Scientist: The target is a lipocalin-like protein from Prevotellaceae, possibly one domain of it: MNTKNILFIILSAFLPFFASAQTNKPFQGTIYNAEYQVYIQMDFYEKDIEVPEQEIFGSLPGYLGAQRDTRKWLITDISLTKPTSAHLSIINDYGSEDLTATLTQNDDGTYTFTQQEGSTIKIVVDRKWVKLPKKLIFVMKTIP

The starting binder is a nanobody: EVQLVESGGGLVQAGGSLRLSCVASGITIGLHGMAWYRQPPGNERDWVATIIGGFISYADSVKGRFTVSRDNAKNTLYLQMNSLEPEDTATYYCWDKKSSIWGQGTLVTVSS

The two are predicted to dock like this:
Amino acid sequence: MNTKNILFIILSAFLPFFASAQTNKPFQGTIYNAEYQVYIQMDFYEKDIEVPEQEIFGSLPGYLGAQRDTRKWLITDISLTKPTSAHLSIINDYGSEDLTATLTQNDDGTYTFTQQEGSTIKIVVDRKWVKLPKKLIFVMKTIP
Amino acid sequence: EVQLVESGGGLVQAGGSLRLSCVASGITIGLHGMAWYRQPPGNERDWVATIIGGFISYADSVKGRFTVSRDNAKNTLYLQMNSLEPEDTATYYCWDKKSSIWGQGTLVTVSS
């Protein structure tokens, strides 16, 4: 007994458009580095970020902080060179050290932060001052 | 001993201008954050502007009208106040973040 010739003509499937890992506004939100326990809180579009407990800094494009350190490194100015790359001006919260940096969202949705001219960012880790590396990778912070 | 001495306050008509000075001694300005505050009569002290390194920030109520500047050779912080309004009437203080020291204040009165 044989029933066979059911030929389904499969119309060519349109390849689905994959939404990339990219976001519409890559520089809006919080990014995190687990190795140094540092984060960047930012909005380079609205520039409405306020430093917690230090309202005297007004509204900023963002800041870099550490989970166990109240000191902040202020992002005082930004310039988007591409939709996924920015130049940053940074000063510590005492005004004694400043630097320039770049922040780039990579194709995989991670961020490369590269310190350029000026001081080196330092933080407290295990009660000691530690300089951050010139290049540091951040990931978007996902809150479970 | 750290001292901050404000001057330049006075009576001015609405729409007028004043320049306040804050002369520091016992510290070198320009290495640390400094701010201007004001206390309207019968009210709390309100933040006006901050200078920290090369960064300057203003309260929304004064943006575009007030300008902070600094002369490191004179160890002096300035507040240029333009387009003054009656609600700008207050005693103005400078404040040093590192020492947490306040100046004595200088009174600004803006008449209508």

Numbering each chain sequentially, where do they meet?

Colleague: The site includes the target's helical Ile56 and Phe57, nearby Leu60, strand residues Leu74, Thr76 and Ile91, and a loop from Asp93 to Ser96. The structures and binding changes here are all computed, not measured.

Scientist: The first trial changes the binder's leucine 31 to arginine, in CDR1. What happens?

Colleague: Predicted binding is stronger. Leucine only grazes the target's Tyr94, Gly95 and Ser96, whereas the long, positive arginine forms a salt bridge with its Asp98. This becomes the working design.

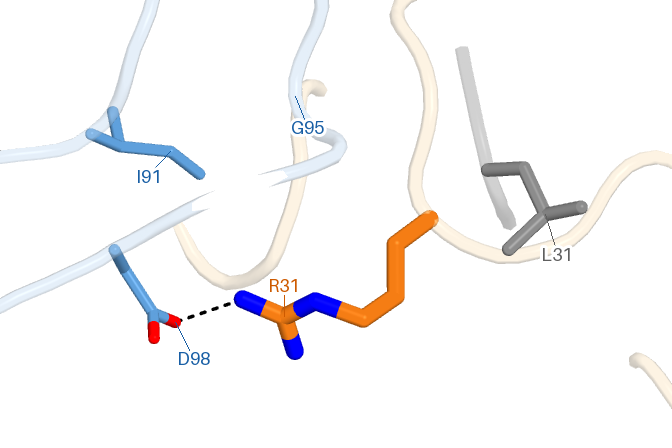
Leucine 31 to arginine near target Ile91, Gly95 and Asp98, with the old side chain gray, the new orange and the target blue. In every panel, a dashed line is a polar contact in that particular model; only those that persist from model to model count as bonds in the text.

Scientist: What about histidine 32 to arginine with lysine 97 to asparagine, in CDR1 and CDR3?

Colleague: Predicted affinity falls, so both are dropped. Histidine brushes the target's Tyr94, and lysine its Gln54, Asp93 and Tyr94. The variant has no reliable placement, leaving the cause unclear.

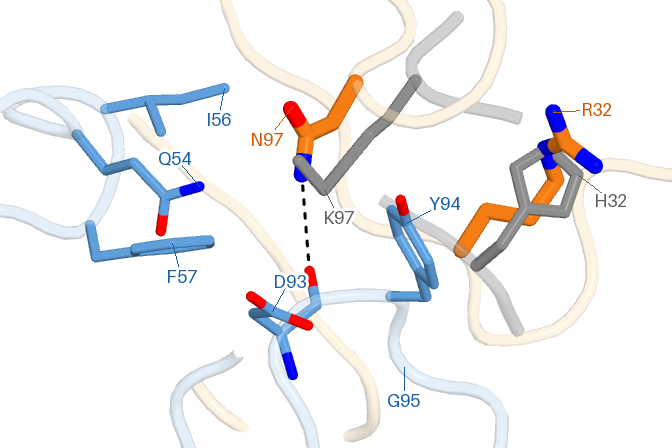
Histidine 32 to arginine and lysine 97 to asparagine, near target Gln54, Asp93 and Tyr94.

Scientist: And glycine 30 to threonine in CDR1, with phenylalanine 55 to leucine in CDR2?

Colleague: Predicted binding is much stronger, and both join the working design. Threonine skims the target's Gly95, where glycine had no steady contact. Leucine, like phenylalanine, rests against target Leu60 and Thr76. Binder Arg31 gains a hydrogen bond to the target's Ser96 backbone, and binder Ile52 trades target Tyr94 for Phe57 and Leu74. The smaller side chain may let CDR2 settle better, but neither change can be credited alone.

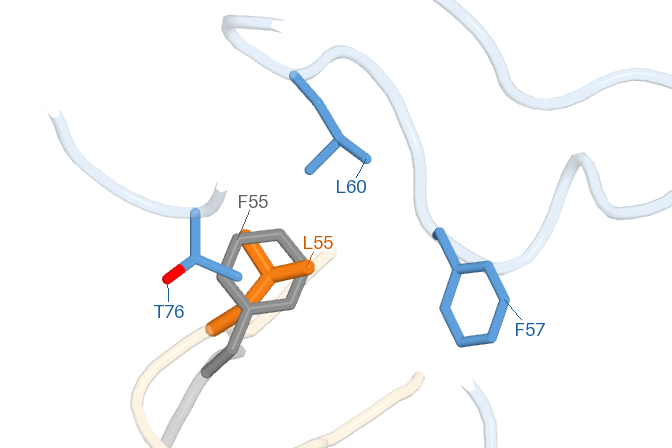
Phenylalanine 55 to leucine, beside target Phe57, Leu60 and Thr76.

Scientist: How does threonine 50 to isoleucine fare, in CDR2?

Colleague: Predicted affinity falls sharply. Threonine touches the target's Ile56 and hydrogen-bonds to its backbone. Isoleucine contacts target Ile56 and Phe57 but has no hydroxyl to make that bond, and binder Ile52 loses target Leu74 and Ile91. Extra hydrophobic surface seems a poor substitute, so threonine stays.

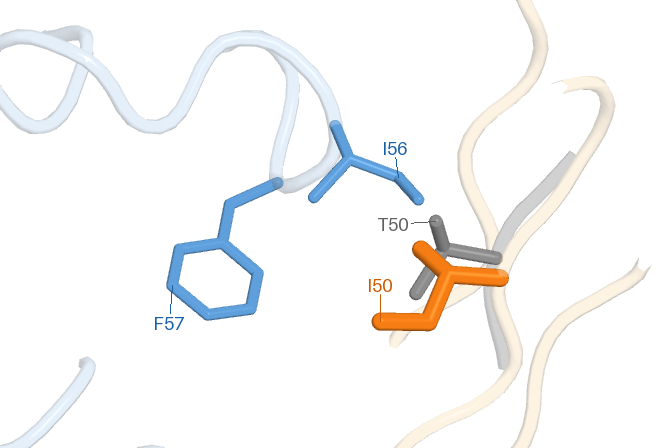
Threonine 50 to isoleucine, beside target Ile56 and Phe57.

Scientist: Suppose we change isoleucine 52 to valine and lysine 97 to tyrosine?

Colleague: Predicted binding is far weaker, with no trustworthy pose. In the working design, Ile52 nestles among the target's Phe57, Leu74, Ile91, Asp93 and Gly95, while Lys97 hydrogen-bonds to target Gln54 and the Asp93 backbone. Valine is shorter and tyrosine lacks the charged amine, so either could be responsible.

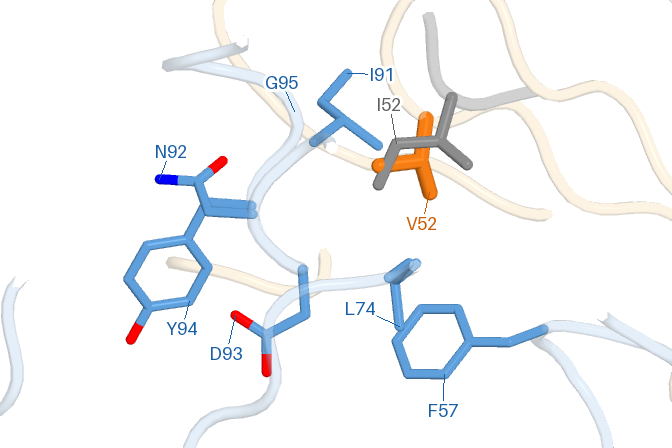
Isoleucine 52 to valine, among target Phe57, Leu74 and Ile91.

Scientist: What does threonine 50 to aspartate do?

Colleague: It lowers predicted affinity greatly, and the pose is uncertain. A charged carboxylate cannot normally donate a hydrogen bond as threonine does, and is probably costly to bury against the target's Ile56.

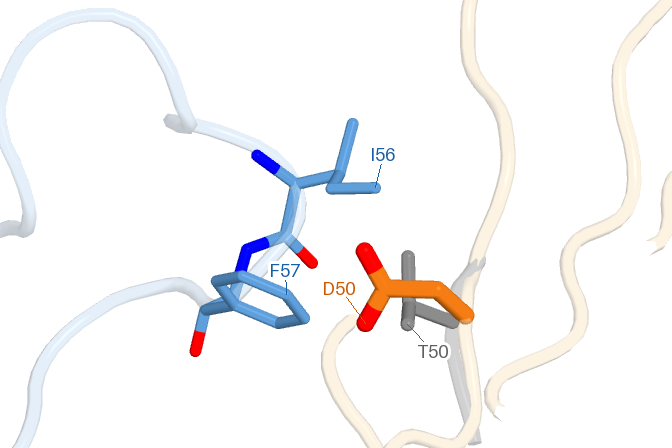
Threonine 50 to aspartate, laid onto the earlier design's pose beside target Ile56 and Phe57.

Scientist: And leucine 55 to tyrosine?

Colleague: Much weaker predicted binding. Tyrosine keeps the target's Leu60 and Thr76 and adds a hydrogen bond to its Phe57 backbone. However, binder Arg31, Ser57 and Lys97 lose hydrogen bonds to the target backbone. The bulky ring may shift the whole interface.

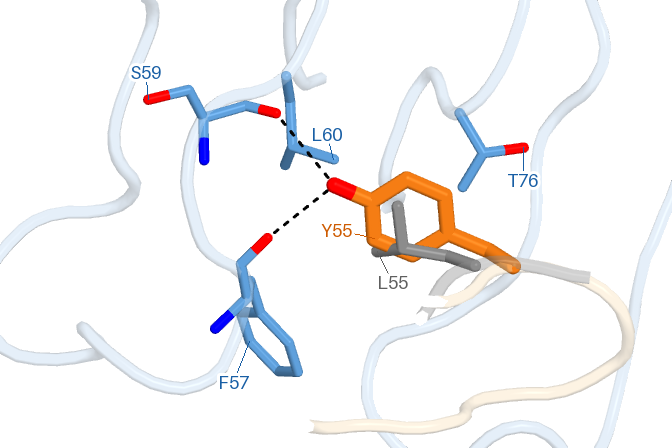
Leucine 55 to tyrosine, near target Phe57, Leu60 and Thr76.

Scientist: How about threonine 50 to tyrosine?

Colleague: Predicted affinity drops steeply, and the binder cannot be placed with confidence. Tyrosine has a hydroxyl too, but at the end of a large ring, presumably too far out to reproduce threonine's bond to the target's Ile56 backbone.

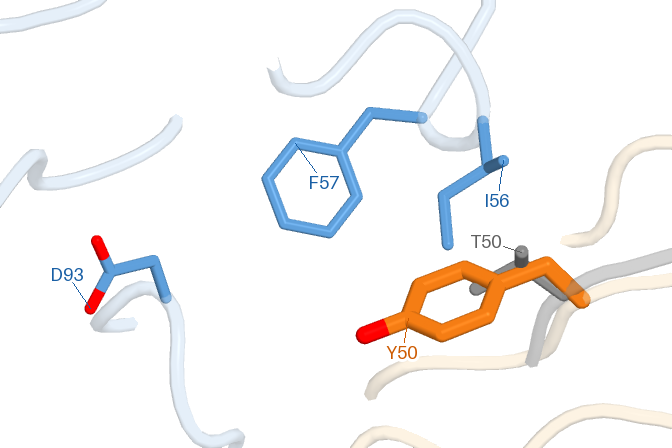
Threonine 50 to tyrosine, near target Ile56, Phe57 and Asp93.

Scientist: Take arginine 31 to glutamine together with isoleucine 52 to tyrosine.

Colleague: Predicted binding is far weaker, and no dependable pose emerges. Glutamine lacks the charge for a salt bridge with the target's Asp98, and tyrosine may crowd its Phe57, Leu74 and Ile91. The two effects cannot be separated.

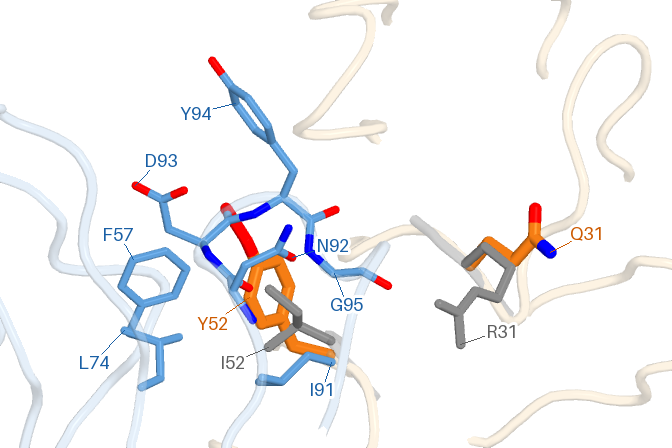
Arginine 31 to glutamine and isoleucine 52 to tyrosine, near target Phe57, Leu74 and Ile91.

Scientist: What comes of glycine 53 to lysine, in CDR2?

Colleague: Predicted affinity is about the same. Glycine hardly meets the target's Ile91, while lysine lies along Ile91, Gly95 and Ser96. But binder Ile52 loses target Phe57 and Leu74, and binder Lys97 its bond to the target's Asp93 backbone. Gains and losses appear to cancel, and glycine stays.

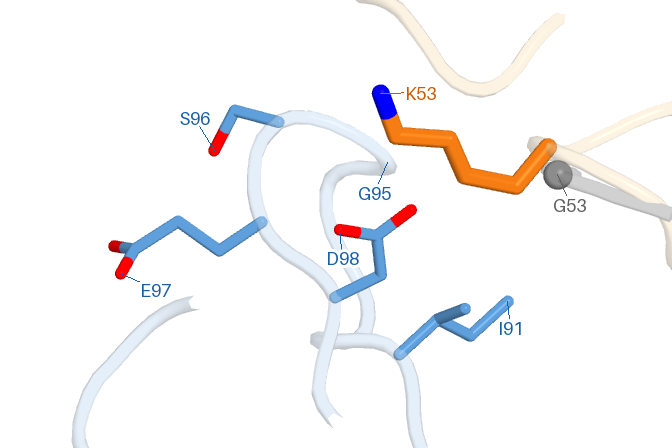
Glycine 53 to lysine, beside target Ile91, Gly95 and Ser96.

Scientist: And leucine 55 to alanine?

Colleague: That makes predicted binding much weaker and leaves the pose in doubt. A lone methyl group is probably too short to span the target's Leu60 and Thr76 as leucine does.

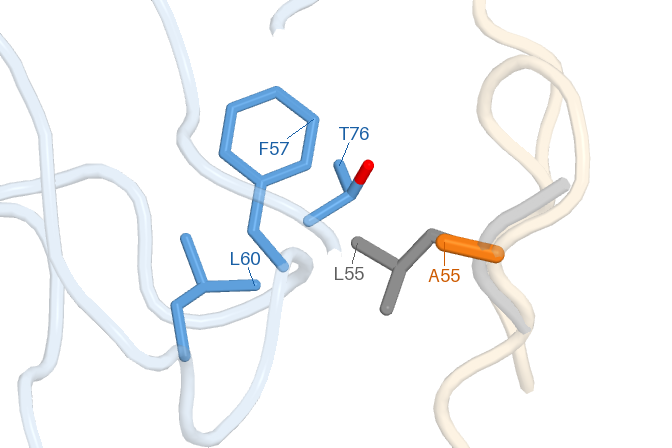
Leucine 55 to alanine, laid onto the earlier design's pose near target Leu60 and Thr76.

Scientist: What if we pair arginine 31 to lysine with leucine 55 to glutamine?

Colleague: Predicted affinity holds roughly steady, so the working design stands. Lysine lacks the salt bridge to target Asp98, though its backbone hydrogen-bonds to that of target Ser96. Glutamine still reaches target Leu60 and Thr76. This suggests the salt bridge is dispensable, and that shape matters more at binder position 55 than being strictly hydrophobic.

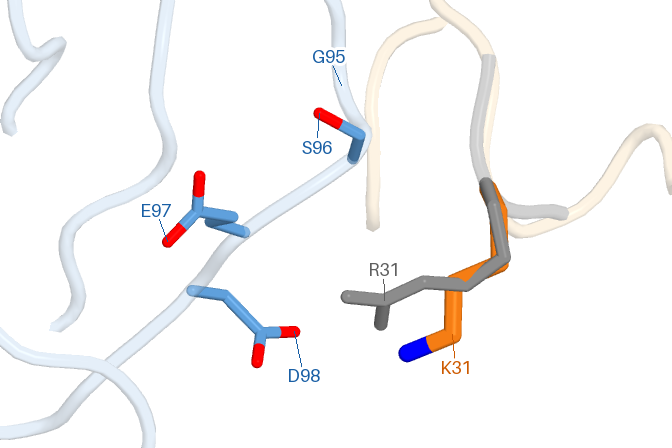
Arginine 31 to lysine, near target Ser96 and Asp98.

Scientist: Next, isoleucine 52 to arginine?

Colleague: Predicted binding is far weaker, without a credible pose. Although the target's Asp93 is nearby, isoleucine's neighbours include target Phe57, Leu74 and Ile91, a greasy patch that likely suits a long, charged side chain poorly.

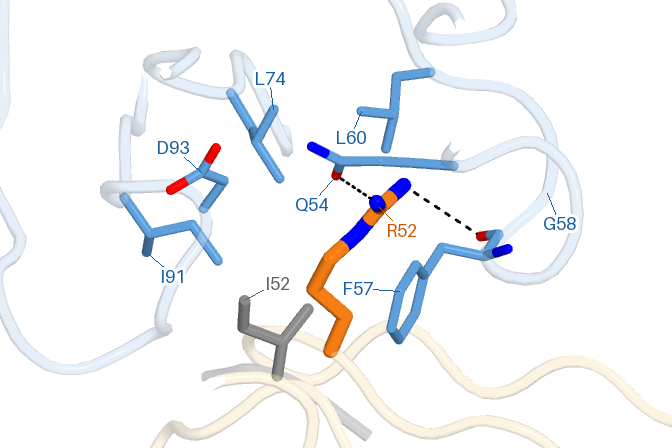
Isoleucine 52 to arginine, among target Phe57, Leu74, Ile91 and Asp93.

Scientist: How does glycine 53 to threonine turn out?

Colleague: Predicted affinity falls a long way, and the placement is unreliable. Glycine's faint contact with target Ile91 doesn't explain it. Since lysine is tolerated, the trouble may be threonine's branching next to the backbone.

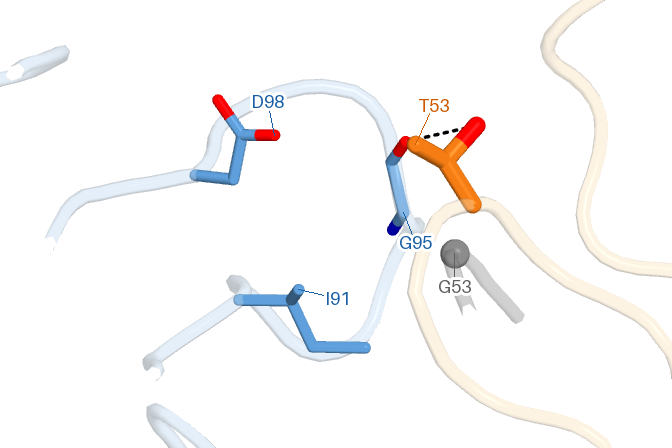
Glycine 53 to threonine, near target Ile91, Gly95 and Asp98.

Scientist: And arginine 31 to asparagine with lysine 97 to arginine?

Colleague: The pair gives much weaker predicted binding. Asparagine loses the bonds to target Ser96 and Asp98, making only glancing contact. Arginine 97 keeps lysine's hydrogen bonds and adds a salt bridge with target Asp93. That points tentatively to position 31, though neither change is isolated.

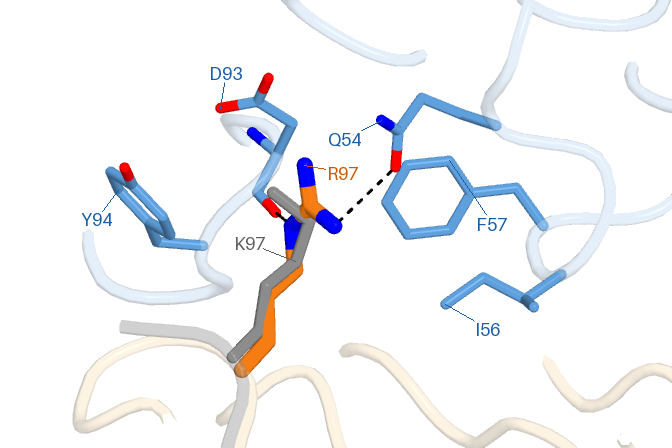
Lysine 97 to arginine, near target Gln54, Phe57, Asp93 and Tyr94.

Scientist: What about serine 57 to asparagine, in CDR2?

Colleague: Predicted affinity rises. Asparagine keeps serine's hydrogen bond to the target's Ile56 backbone and also leans against its Phe57, while binder Arg31 gains a backbone-to-backbone bond with target Ser96. The slightly larger polar group seems to add contact without sacrificing the bond. It enters the working design.

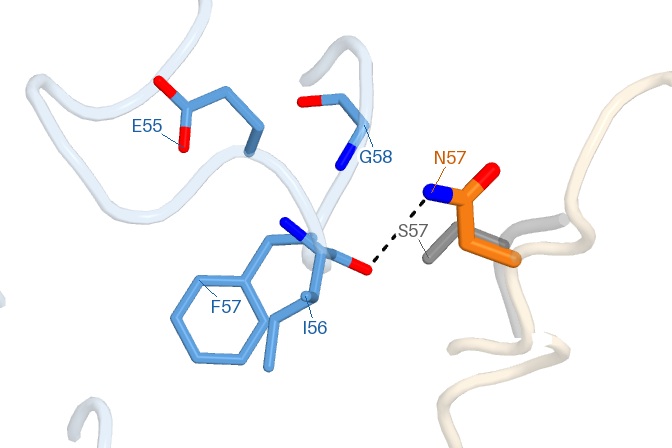
Serine 57 to asparagine, beside target Ile56 and Phe57.

Scientist: And leucine 55 to isoleucine?

Colleague: Predicted binding is far weaker. Isoleucine keeps the target's Thr76 but loses its Leu60, and binder Thr50 loses target Phe57. The two side chains are isomers, so branching closer to the backbone probably spoils the fit.

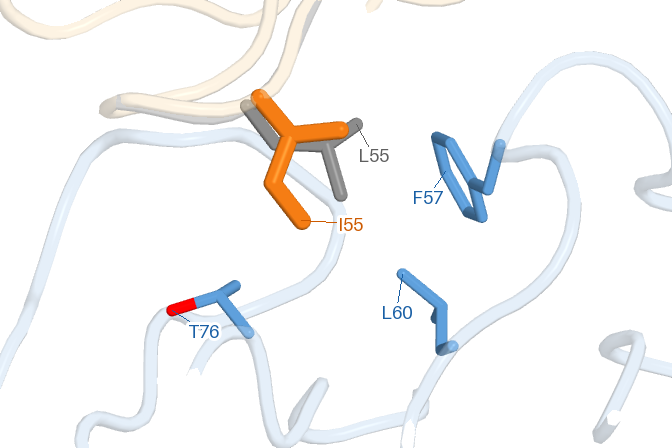
Leucine 55 to isoleucine, near target Phe57, Leu60 and Thr76.

Scientist: What happens with asparagine 57 to tyrosine?

Colleague: Predicted affinity falls heavily, with no convincing pose. The ring is probably too large to hydrogen-bond to the target's Ile56 backbone as serine and asparagine do.

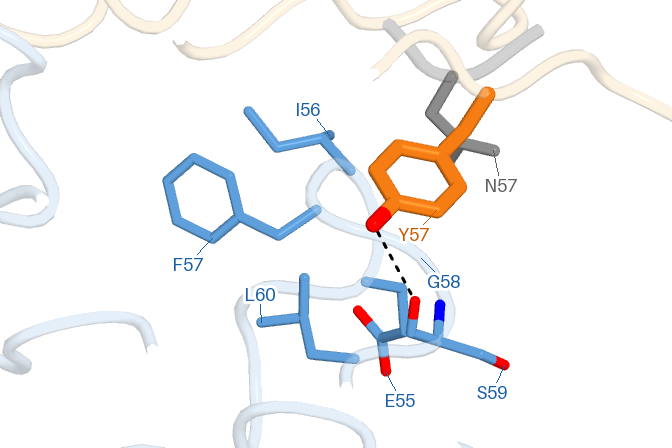
Asparagine 57 to tyrosine, near target Ile56, Phe57 and Gly58.

Scientist: Which design is best overall?

Colleague: The one carrying Thr30, Arg31, Leu55 and Asn57. Its modelled interface is confident, and predicted binding is much stronger than at the start. Its sequence is: EVQLVESGGGLVQAGGSLRLSCVASGITITRHGMAWYRQPPGNERDWVATIIGGLINYADSVKGRFTVSRDNAKNTLYLQMNSLEPEDTATYYCWDKKSSIWGQGTLVTVSS

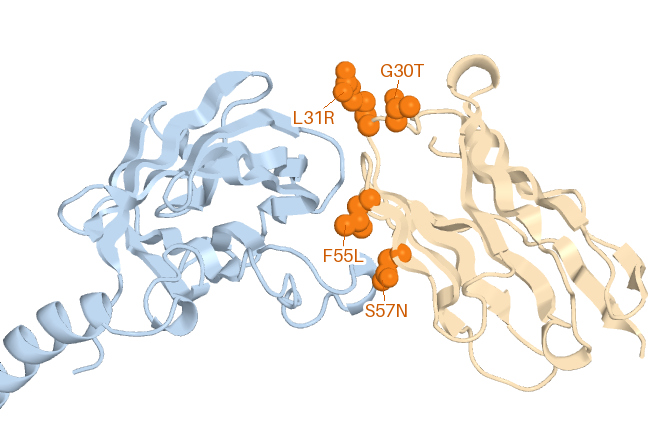
The final complex, target pale blue and binder pale orange, with side chains that differ from the start as orange spheres.

Scientist: So what does this target want from a binder?

Colleague: The predictions favor small polar side chains, binder Thr50 and Asn57, hydrogen-bonding to the target's Ile56 backbone, with binder Trp47 and Trp95 against that same residue. They favor isoleucine at binder position 52 for the hydrophobic patch, and leucine at 55, perhaps glutamine, spanning target Leu60 and Thr76.

A long, positive residue suits binder position 31, although in the final model it engages target Ser96 without the salt bridge. Binder Lys97 holds target Gln54 and Asp93.

On the binder, the predictions argue against tyrosine at 50, 55 or 57, aspartate or isoleucine at 50, arginine at 52, threonine at 53, and alanine or isoleucine at 55.